Target, the copper(I)-binding protein from Ferrimonas (possibly one domain of it): MKFKQLFAWSALLLATPLFAQVEIVQGMVREMPPGVPNTAAYMTLINHGEDTALVGASCDLAGKTEIHTMLTENGMMKMRRIEKVALPKEKEVKLQQGGDHLMLLAIHHTPKAGQQVTCQLSFENGSRQQVQLPVVAMKAHGTHHNH
Starting design, an 88-residue minibinder: SPVIRRELRTLSRQLKGIDKFFKSDDDEVILEGAMFLHPIVKEFKSLAEELKKYLRRTKRILSKKVKDPEYREQVISFLNDQISILEQ

A model of the two together, with the target as the first chain:
Amino acid sequence: MKFKQLFAWSALLLATPLFAQVEIVQGMVREMPPGVPNTAAYMTLINHGEDTALVGASCDLAGKTEIHTMLTENGMMKMRRIEKVALPKEKEVKLQQGGDHLMLLAIHHTPKAGQQVTCQLSFENGSRQQVQLPVVAMKAHGTHHNH
Amino acid sequence: SPVIRRELRTLSRQLKGIDKFFKSDDDEVILEGAMFLHPIVKEFKSLAEELKKYLRRTKRILSKKVKDPEYREQVISFLNDQISILEQ
Repeated sequence: MKFKQLFAWSALLLATPLFAQVEIVQGMVREMPPGVPNTAAYMTLINHGEDTALVGASCDLAGKTEIHTMLTENGMMKMRRIEKVALPKEKEVKLQQGGDHLMLLAIHHTPKAGQQVTCQLSFENGSRQQVQLPVVAMKAHGTHHNH
Repeated sequence: SPVIRRELRTLSRQLKGIDKFFKSDDDEVILEGAMFLHPIVKEFKSLAEELKKYLRRTKRILSKKVKDPEYREQVISFLNDQISILEQ
């Protein structure tokens, strides 16, 4: 076996980019009534690469997107903007109501169920990933299951 | 105060939209509606801060403009009270 051939193959393998480092599962944007200038995006993230963090997002629906969390301070539930959400390798990390979520601010139009929102996610390691998220309606009033 | 009136109509429309969440029988939908109040409240808190800045600037201007010391004190005291109302 020639060393020159072996090094060429090894260099080629090292140059291949890693695709789909972060898997997005069940992503969505909340449908909003007219006149409400904000909405939220929810998703589950599974990082298949080395430990990183979600540090930002930009969505075509919104003028600004922030990462928010819900926390308890002195017995009071509060919402705070946070700089990042940790994404340990192979752990499910949920962005959901009542927890960490993306707040979409100053939306350009009313999001209607069935539309798609394109977001670019930014990670601490410098990578970026584009996702398309369906707009999903809230549960219909009176169609329920609850009492 | 056409600007203030327009902002109150905007707020009313935003809150009517959020109310649709609160009409649900699903507690998770109600919680989500409450979550959406946060950015609305922050926007109106920012407006209150701008009004306080105006009142503080006006206080500085009028403390120089009002010549009678008794009237000056009354004006300054009144403006301090308005600032205090906004901080409650």
Every structure here is a computed model, and whether a substitution strengthens, weakens or preserves binding was likewise judged by computation, not measured.

Q: The first variant makes two substitutions in the binder's second helix, E32L and F36V. What happens to predicted binding?

A: The variant is predicted to bind much more weakly, so the starting design remains the best design so far. There, binder Glu32 forms a salt bridge with target Arg30 and a hydrogen bond to target Tyr42, while Phe36 packs against target Arg30, Met32, Thr39, Ala40 and Met103. The model finds no reliable placement for the variant, so its new contacts can't be read. A likely reason is that leucine can't replace glutamate's charge beside an arginine, but the smaller Val36 may matter as well.

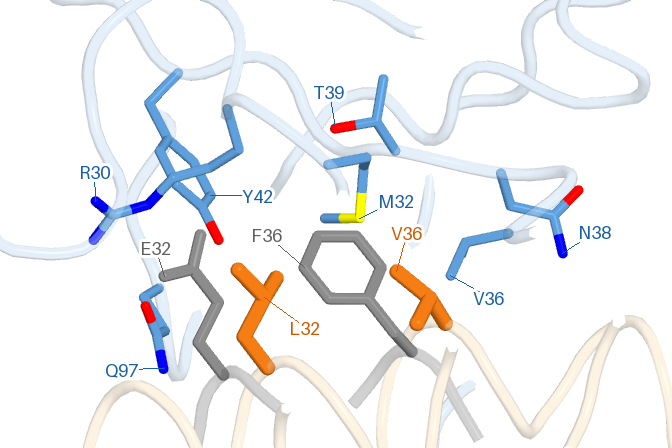
Close-up of E32L and F36V, with the old side chains gray, the new ones orange, and target Arg30, Met32, Val36, Asn38, Thr39, Tyr42 and Gln97 blue. Throughout, dashed lines are the polar contacts of just the one model drawn; a bond that most other predictions lack is treated as absent in the text.

Q: F36V returns, now paired with H38M two positions along the same helix. Does this pair change the prediction?

A: Taken together, the substitutions are predicted to be neutral, and the starting design is kept. Val36 gives up target Arg30, Thr39, Ala40 and Met103 but still packs on Met32, reaches target Val36 and Asn38, and has a backbone hydrogen bond to Asn38. Met38 rests on target Met79, just as His38 does. The losses and gains may offset one another, though the pair can't show what either substitution does alone.

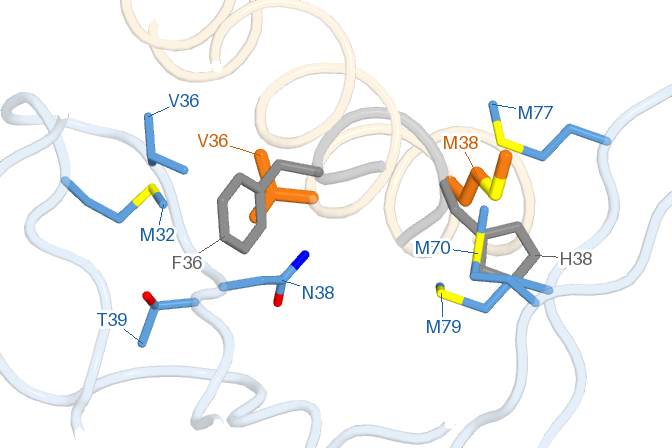
Close-up of F36V and H38M, with target Met32, Val36, Asn38, Thr39, Met70, Met77 and Met79.

Q: Next come two swaps of one nonpolar side chain for another: F21M near the end of helix 1 and M35L in helix 2. Is hydrophobic character enough?

A: Apparently not, because the modelled interaction gets much weaker and the variant is set aside. In the starting design, binder Phe21 lies against target Arg30, Met32, Pro33 and Met138, and Met35 against target Tyr42, Met79 and His101. No trustworthy arrangement emerges for the replacements. Methionine lacks phenylalanine's flat ring and leucine is shorter than methionine, so a poorer fit is plausible at either position, but the two effects are not separated.

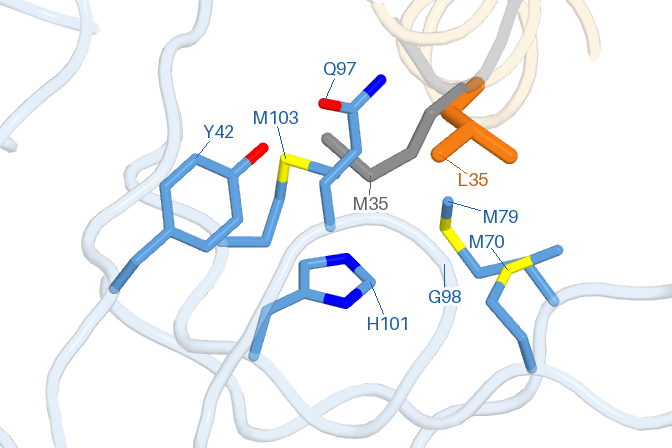
Close-up of M35L, with target Tyr42, Met70, Met79, Gln97, Gly98, His101 and Met103.

Q: This variant combines S1N, at the loose start of the chain, with H38F in helix 2. How does it compare with the starting design?

A: It is predicted to bind far more tightly, and becomes the best design so far, with Asn1 and Phe38 carried forward. Residue 1 has no steady target contact before or after. Phe38 keeps the packing on target Met79, and helix 4 joins in: binder Gln74 packs on target Met77, Ser77 hydrogen-bonds to that methionine's backbone, and Phe78 packs on target Met70. An aromatic, less polar side chain suits a methionine neighbour, which makes H38F the likelier contributor, though S1N was not tested apart from it.

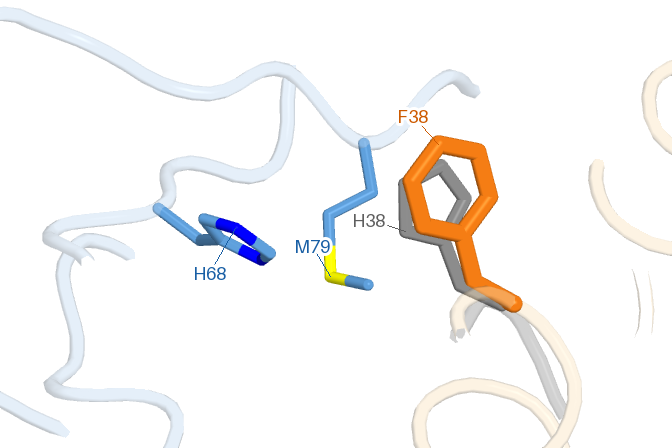
Close-up of H38F, with target His68 and Met79.

Q: Position 38 changes again, this time by F38N, together with K64G in helix 3. What follows?

A: Binding is predicted to be strongly impaired, and neither substitution is kept. Asn38 still packs on target Met79, but the helix 4 contacts made by binder Gln74 and Ser77 with target Met77 disappear, as does Arg13's packing on target Gly35. Residue 64 has no steady target contact in either design. Asparagine is smaller and more polar than phenylalanine, which probably makes it a poorer partner for methionine.

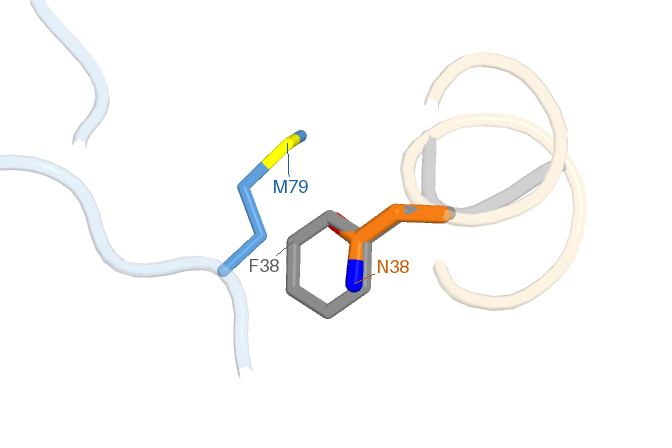
Close-up of F38N, with target Met79.

Q: I18K puts a charge in helix 1, while F78L trims an aromatic side chain in helix 4. Can the best design so far absorb both?

A: No: the pair is predicted to be strongly deleterious, and the design stays as it was. Binder Ile18 normally packs on target Val36, and Phe78 on target Met70, Met77, Lys78 and Met79. The model gives no dependable pose for the variant. Placing a lysine against a valine is an unfavourable match of charge with a nonpolar surface, while leucine offers less area than phenylalanine; either could contribute.

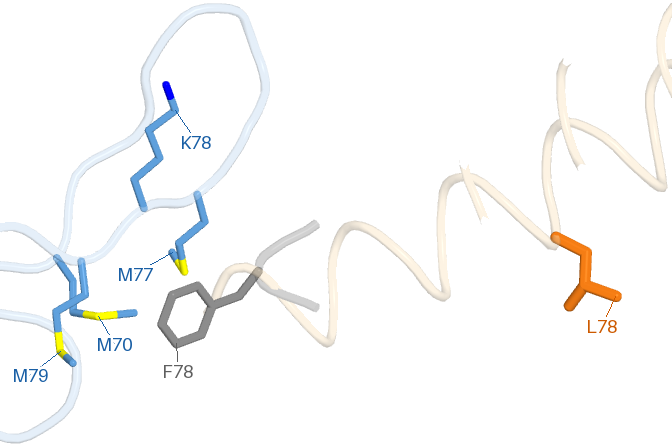
Close-up of F78L, the variant laid onto the earlier design's pose, with target Met70, Met77, Lys78 and Met79.

Q: G17S adds a small polar side chain in helix 1, and E28V removes a charge at the start of helix 2. What is the combined effect?

A: The modelled interaction weakens greatly, so both substitutions are dropped. Ser17 actually gains contacts, packing on target Pro33 and hydrogen-bonding to the backbone of Pro34, where Gly17 made only slight contact. At position 28, however, Glu28's salt bridge with target Lys139 and its backbone hydrogen bond to target Gln97 give way to valine packing on Gln97. Loss of the charge pair is a reasonable explanation, and the new serine contacts evidently don't make up the difference.

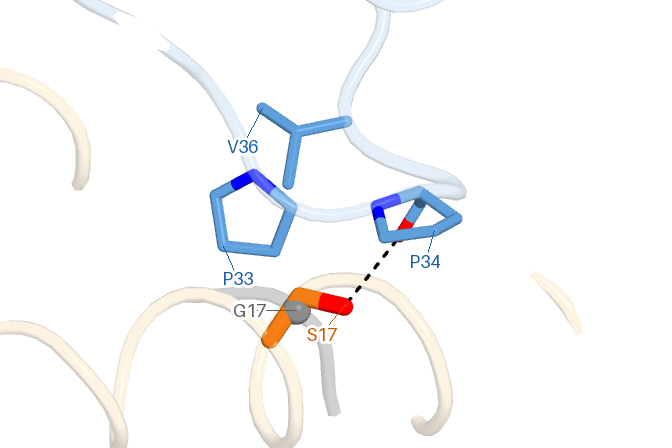
Close-up of G17S, with target Pro33, Pro34 and Val36.

Q: I18G and F38V both shrink nonpolar side chains, one in helix 1 and one in helix 2. How much does size matter here?

A: The variant is predicted to bind much more weakly, leaving the best design so far unchanged. Ile18's partner is target Val36, and Phe38's is target Met79. With both side chains cut down, the prediction no longer settles on a credible complex. The likely cause is lost nonpolar surface, but the variant can't say which position costs more.

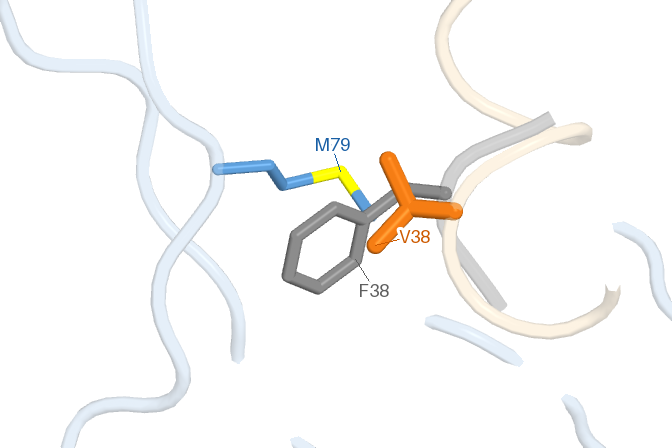
Close-up of F38V, with target Met79.

Q: F21L replaces an aromatic ring in helix 1, and E28Q keeps glutamate's approximate size while removing its charge. Is this milder pair tolerated?

A: It is predicted to impair binding severely, and is not adopted. Before the change, binder Phe21 covers target Arg30, Met32, Pro33 and Met138, while Glu28 pairs with target Lys139. The variant yields no pose firm enough to interpret. Glutamine can't form a salt bridge, and leucine has no aromatic ring, so both substitutions remain suspects.

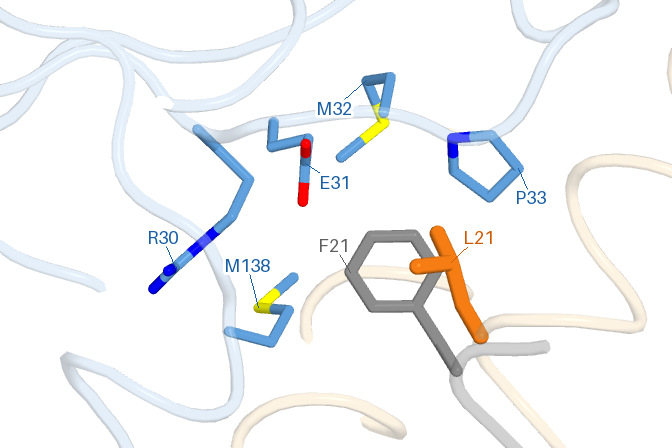
Close-up of F21L, with target Arg30, Glu31, Met32, Pro33 and Met138.

Q: Two neighbours in helix 2 become polar but uncharged through L31N and E32Q. What does the prediction say?

A: Much weaker binding is expected, and the best design so far stands. Binder Leu31 makes only slight contact with target Gln97, whereas Glu32 has a salt bridge with target Arg30 and a hydrogen bond to Tyr42. Again the variant's placement is too uncertain to read. Gln32 resembles glutamate in size but lacks the negative charge that answers Arg30, which probably makes it the more costly of the two.

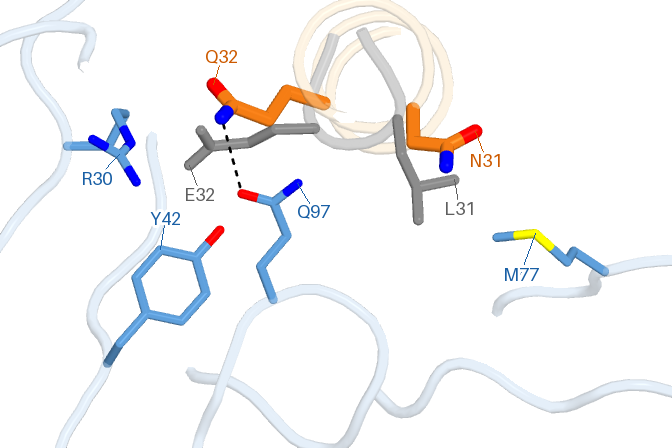
Close-up of L31N and E32Q, with target Arg30, Tyr42, Met77 and Gln97.

Q: Q14E introduces a negative charge in helix 1, and D25S removes one from the loop that follows. Does the variant hold up?

A: It doesn't; the computed interaction is far weaker, and neither substitution is retained. Glu14 still packs on target Pro37, as Gln14 does. Ser25 scarcely meets target His141, against which Asp25 packs. Elsewhere, Phe21 loses target Pro33 and Gln74 loses target Met77. The smaller, uncharged serine may explain part of the result, but the contacts don't settle how much Q14E contributes.

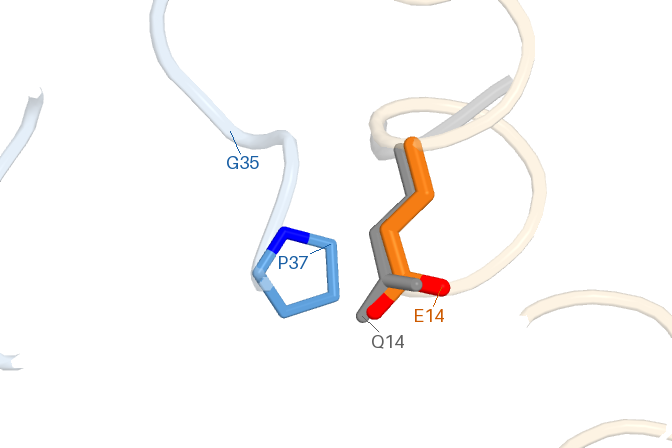
Close-up of Q14E, with target Gly35 and Pro37.

Q: K20R keeps a positive charge in helix 1, while F21L appears again beside it. Where does this leave predicted binding?

A: The outcome is a large predicted loss, so the variant is not carried forward. Arg20 packs on target Pro33 just as Lys20 does. Leu21 holds on to Pro33 and Met138 but loses target Arg30 and Met32, and Glu28's salt bridge with target Lys139 also goes. The smaller, non-aromatic side chain at 21 is the clearer suspect, as position 20 keeps its contact.

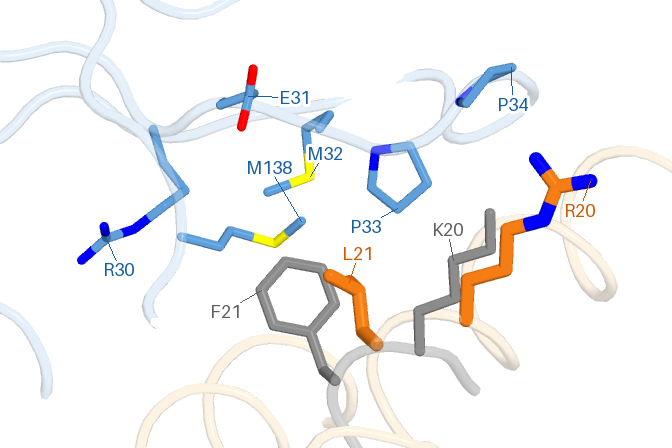
Close-up of K20R and F21L, with target Arg30, Glu31, Met32, Pro33, Pro34 and Met138.

Q: F36V and F38M now enter the best design so far, giving helix 2 the same Val36 and Met38 seen in an earlier variant. Is the result the same?

A: This time the pair is predicted to be strongly deleterious, and both phenylalanines stay. The proteins are nearly identical, differing only at residue 1, but the earlier one was compared with the weaker starting design. Val36 again trades target Arg30, Thr39, Ala40 and Met103 for Val36 and Asn38, and Met38 still packs on Met79. The binder also shifts on the target. Lost aromatic surface is a fair inference, shared between the two positions.

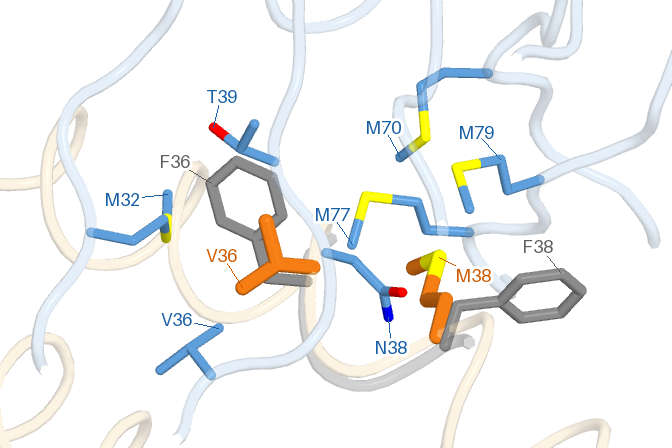
Close-up of F36V and F38M, with target Met32, Val36, Asn38, Thr39, Met70, Met77 and Met79.

Q: F36Y retains the ring at position 36 and adds a hydroxyl, while F38G removes the side chain at 38 altogether. What is the verdict?

A: The variant is predicted to bind much less tightly, and the best design so far is kept. Tyr36 preserves the packing on target Met32, Thr39, Ala40 and Met103, losing only Arg30. Gly38 is left with little more than a graze of target Met79, and binder Gln74 loses target Met77. The missing side chain at 38 is the likelier cause, though F36Y is not cleared.

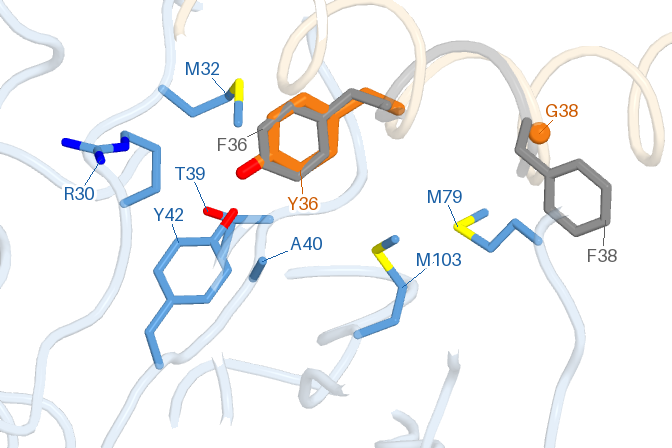
Close-up of F36Y and F38G, with target Arg30, Met32, Thr39, Ala40, Tyr42, Met79 and Met103.

Q: I18A and E32A cut two interface side chains down to alanine, in helices 1 and 2. How does the design fare?

A: Binding is predicted to be plainly impaired, though less drastically than in most of the losing variants so far, and nothing is carried forward. Ala18 hardly meets target Val36. Ala32 loses both the salt bridge with target Arg30 and the hydrogen bond to Tyr42, and Glu28's salt bridge with target Lys139 disappears too. Lost charge pairing probably matters, alongside the smaller nonpolar contact at 18.

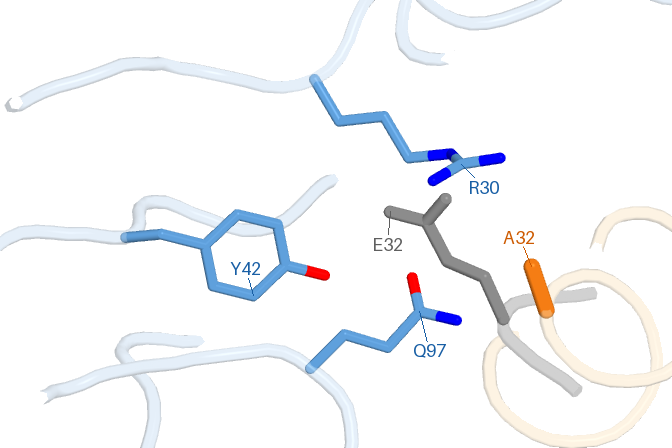
Close-up of E32A, with target Arg30, Tyr42 and Gln97.

Q: D25H changes the loop after helix 1, and M35Q puts a polar side chain in the middle of helix 2. Could new hydrogen bonds help?

A: They don't rescue the variant, which is predicted to bind far more weakly and is rejected. Gln35 gains hydrogen bonds to target Tyr42 and to the backbone of Gly98, but gives up packing on Met79 and Met103. His25 has only faint contact with target His141, where Asp25 packs. A polar amide is probably less at home than methionine among the target's methionines, but D25H may share the blame.

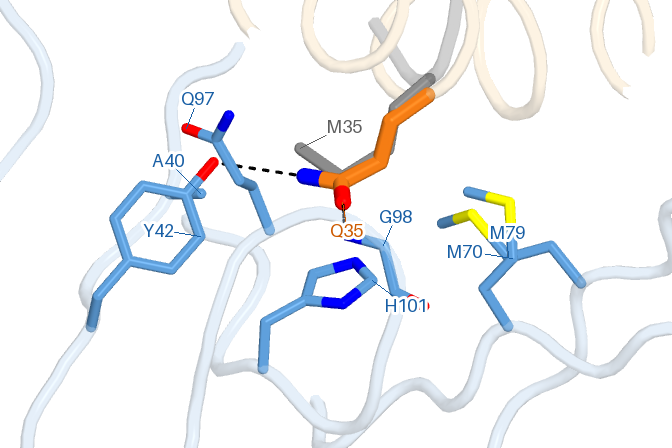
Close-up of M35Q, with target Ala40, Tyr42, Met70, Met79, Gln97, Gly98 and His101.

Q: K64G, seen once before, now joins E73R in helix 4. Neither residue has a steady target contact. Can such substitutions matter?

A: Here they are predicted to be beneficial, by a clear margin, and Gly64 and Arg73 join Asn1 and Phe38 in the best design so far. Neither new residue touches the target steadily, and the one listed contact change is a loss, Met35's packing on target Met103. The contacts therefore don't explain the gain, and its division between the two substitutions is unknown.

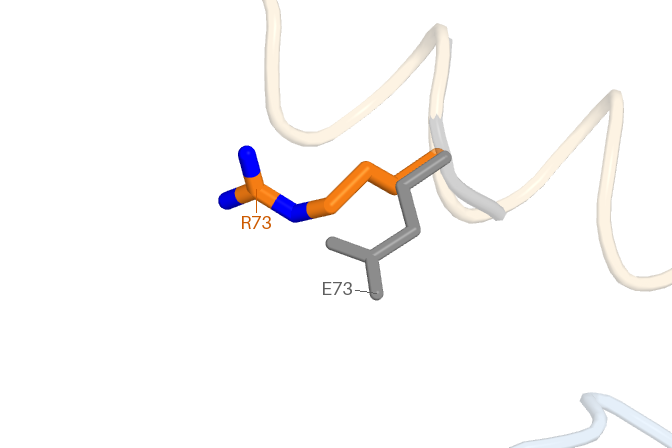
Close-up of E73R, with no target residue close enough to be drawn.

Q: Q14M makes a helix 1 contact less polar, and D81K reverses a charge in helix 4. What does the model predict?

A: The modelled interaction becomes much weaker, and both substitutions are discarded. Met14 still packs on target Pro37. Asp81, by contrast, has a salt bridge with target Lys78 and packs on Met76, and Lys81 keeps no steady contact at all. Gln74 and Ser77 lose target Met77 as well. Repulsion between two lysines is a likely contributor.

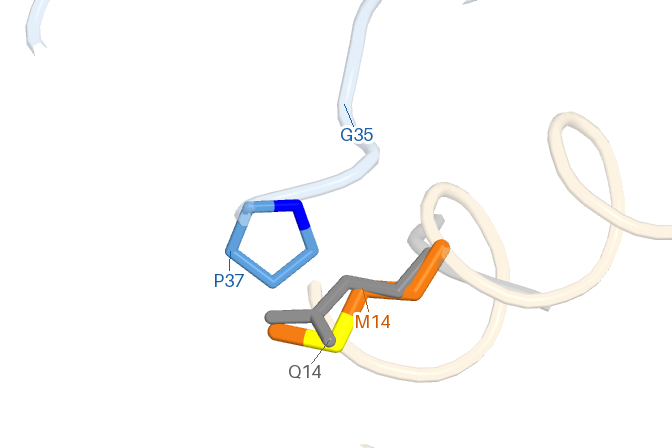
Close-up of Q14M, with target Gly35 and Pro37.

Q: D25N and D81Q remove a negative charge from the loop and from helix 4. Does neutral polarity suffice?

A: The pair is predicted to impair binding badly, so the best design so far stands. Asn25 just grazes target His141. Gln81 loses every steady contact, including the salt bridge with target Lys78, and binder Gln74 and Ser77 again lose Met77. The missing charge at 81 offers a plausible reason, with D25N a possible partner in the loss.

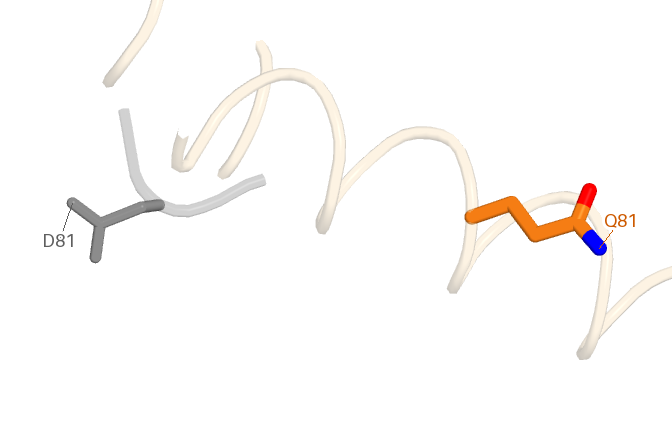
Close-up of D81Q, the old binder laid onto the new pose, with no target residue close enough to be drawn.

The overall best is therefore the variant that added K64G and E73R to S1N and H38F, predicted to bind far more tightly than the starting design: NPVIRRELRTLSRQLKGIDKFFKSDDDEVILEGAMFLFPIVKEFKSLAEELKKYLRRTKRILSGKVKDPEYRRQVISFLNDQISILEQ

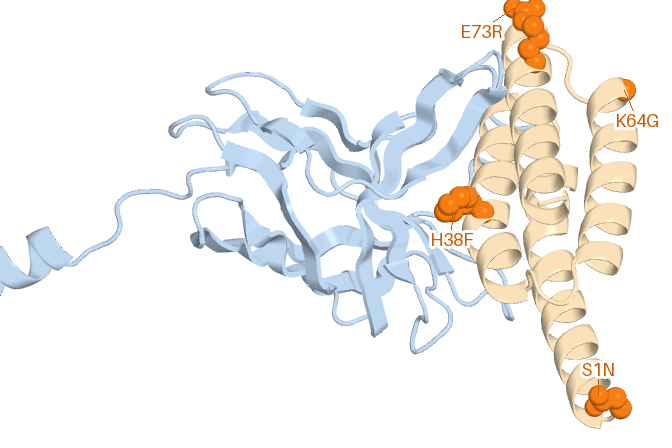
The whole final complex, with the target pale blue, the binder pale orange, and the side chains that differ from the start as orange spheres.

Q: What, then, does this target want from a binder?

A: The predictions favor a nonpolar, largely aromatic face framed by negative charges. Phe21, Phe36, Phe38 and Phe78 cover a target surface rich in methionine, with Met35 among them and Ile18 against target Val36. At 38, histidine, asparagine, valine, methionine and glycine all appear in weaker designs. Smaller or more polar replacements at the other positions never come out ahead, though F36V is neutral in one pairing and every substitution was tested with a partner.

Acidic side chains belong opposite the target's basic ones: Glu32 facing Arg30, Glu28 facing Lys139 and Asp81 facing Lys78. Every variant that neutralizes or reverses one of these charges is predicted to be worse. Asp25, beside target His141, is also best left alone, with less certainty about why.

Gln14 and Lys20 pack on target prolines, and their replacements keep that packing within losing pairs, so their own needs remain unclear. New contacts are no guarantee either, as G17S and M35Q show. Away from the interface, K64G with E73R is predicted to help for reasons the contacts don't reveal. The safest course the predictions suggest is to keep the aromatic face and its acidic partners, and to avoid shrinking the first or neutralizing the second.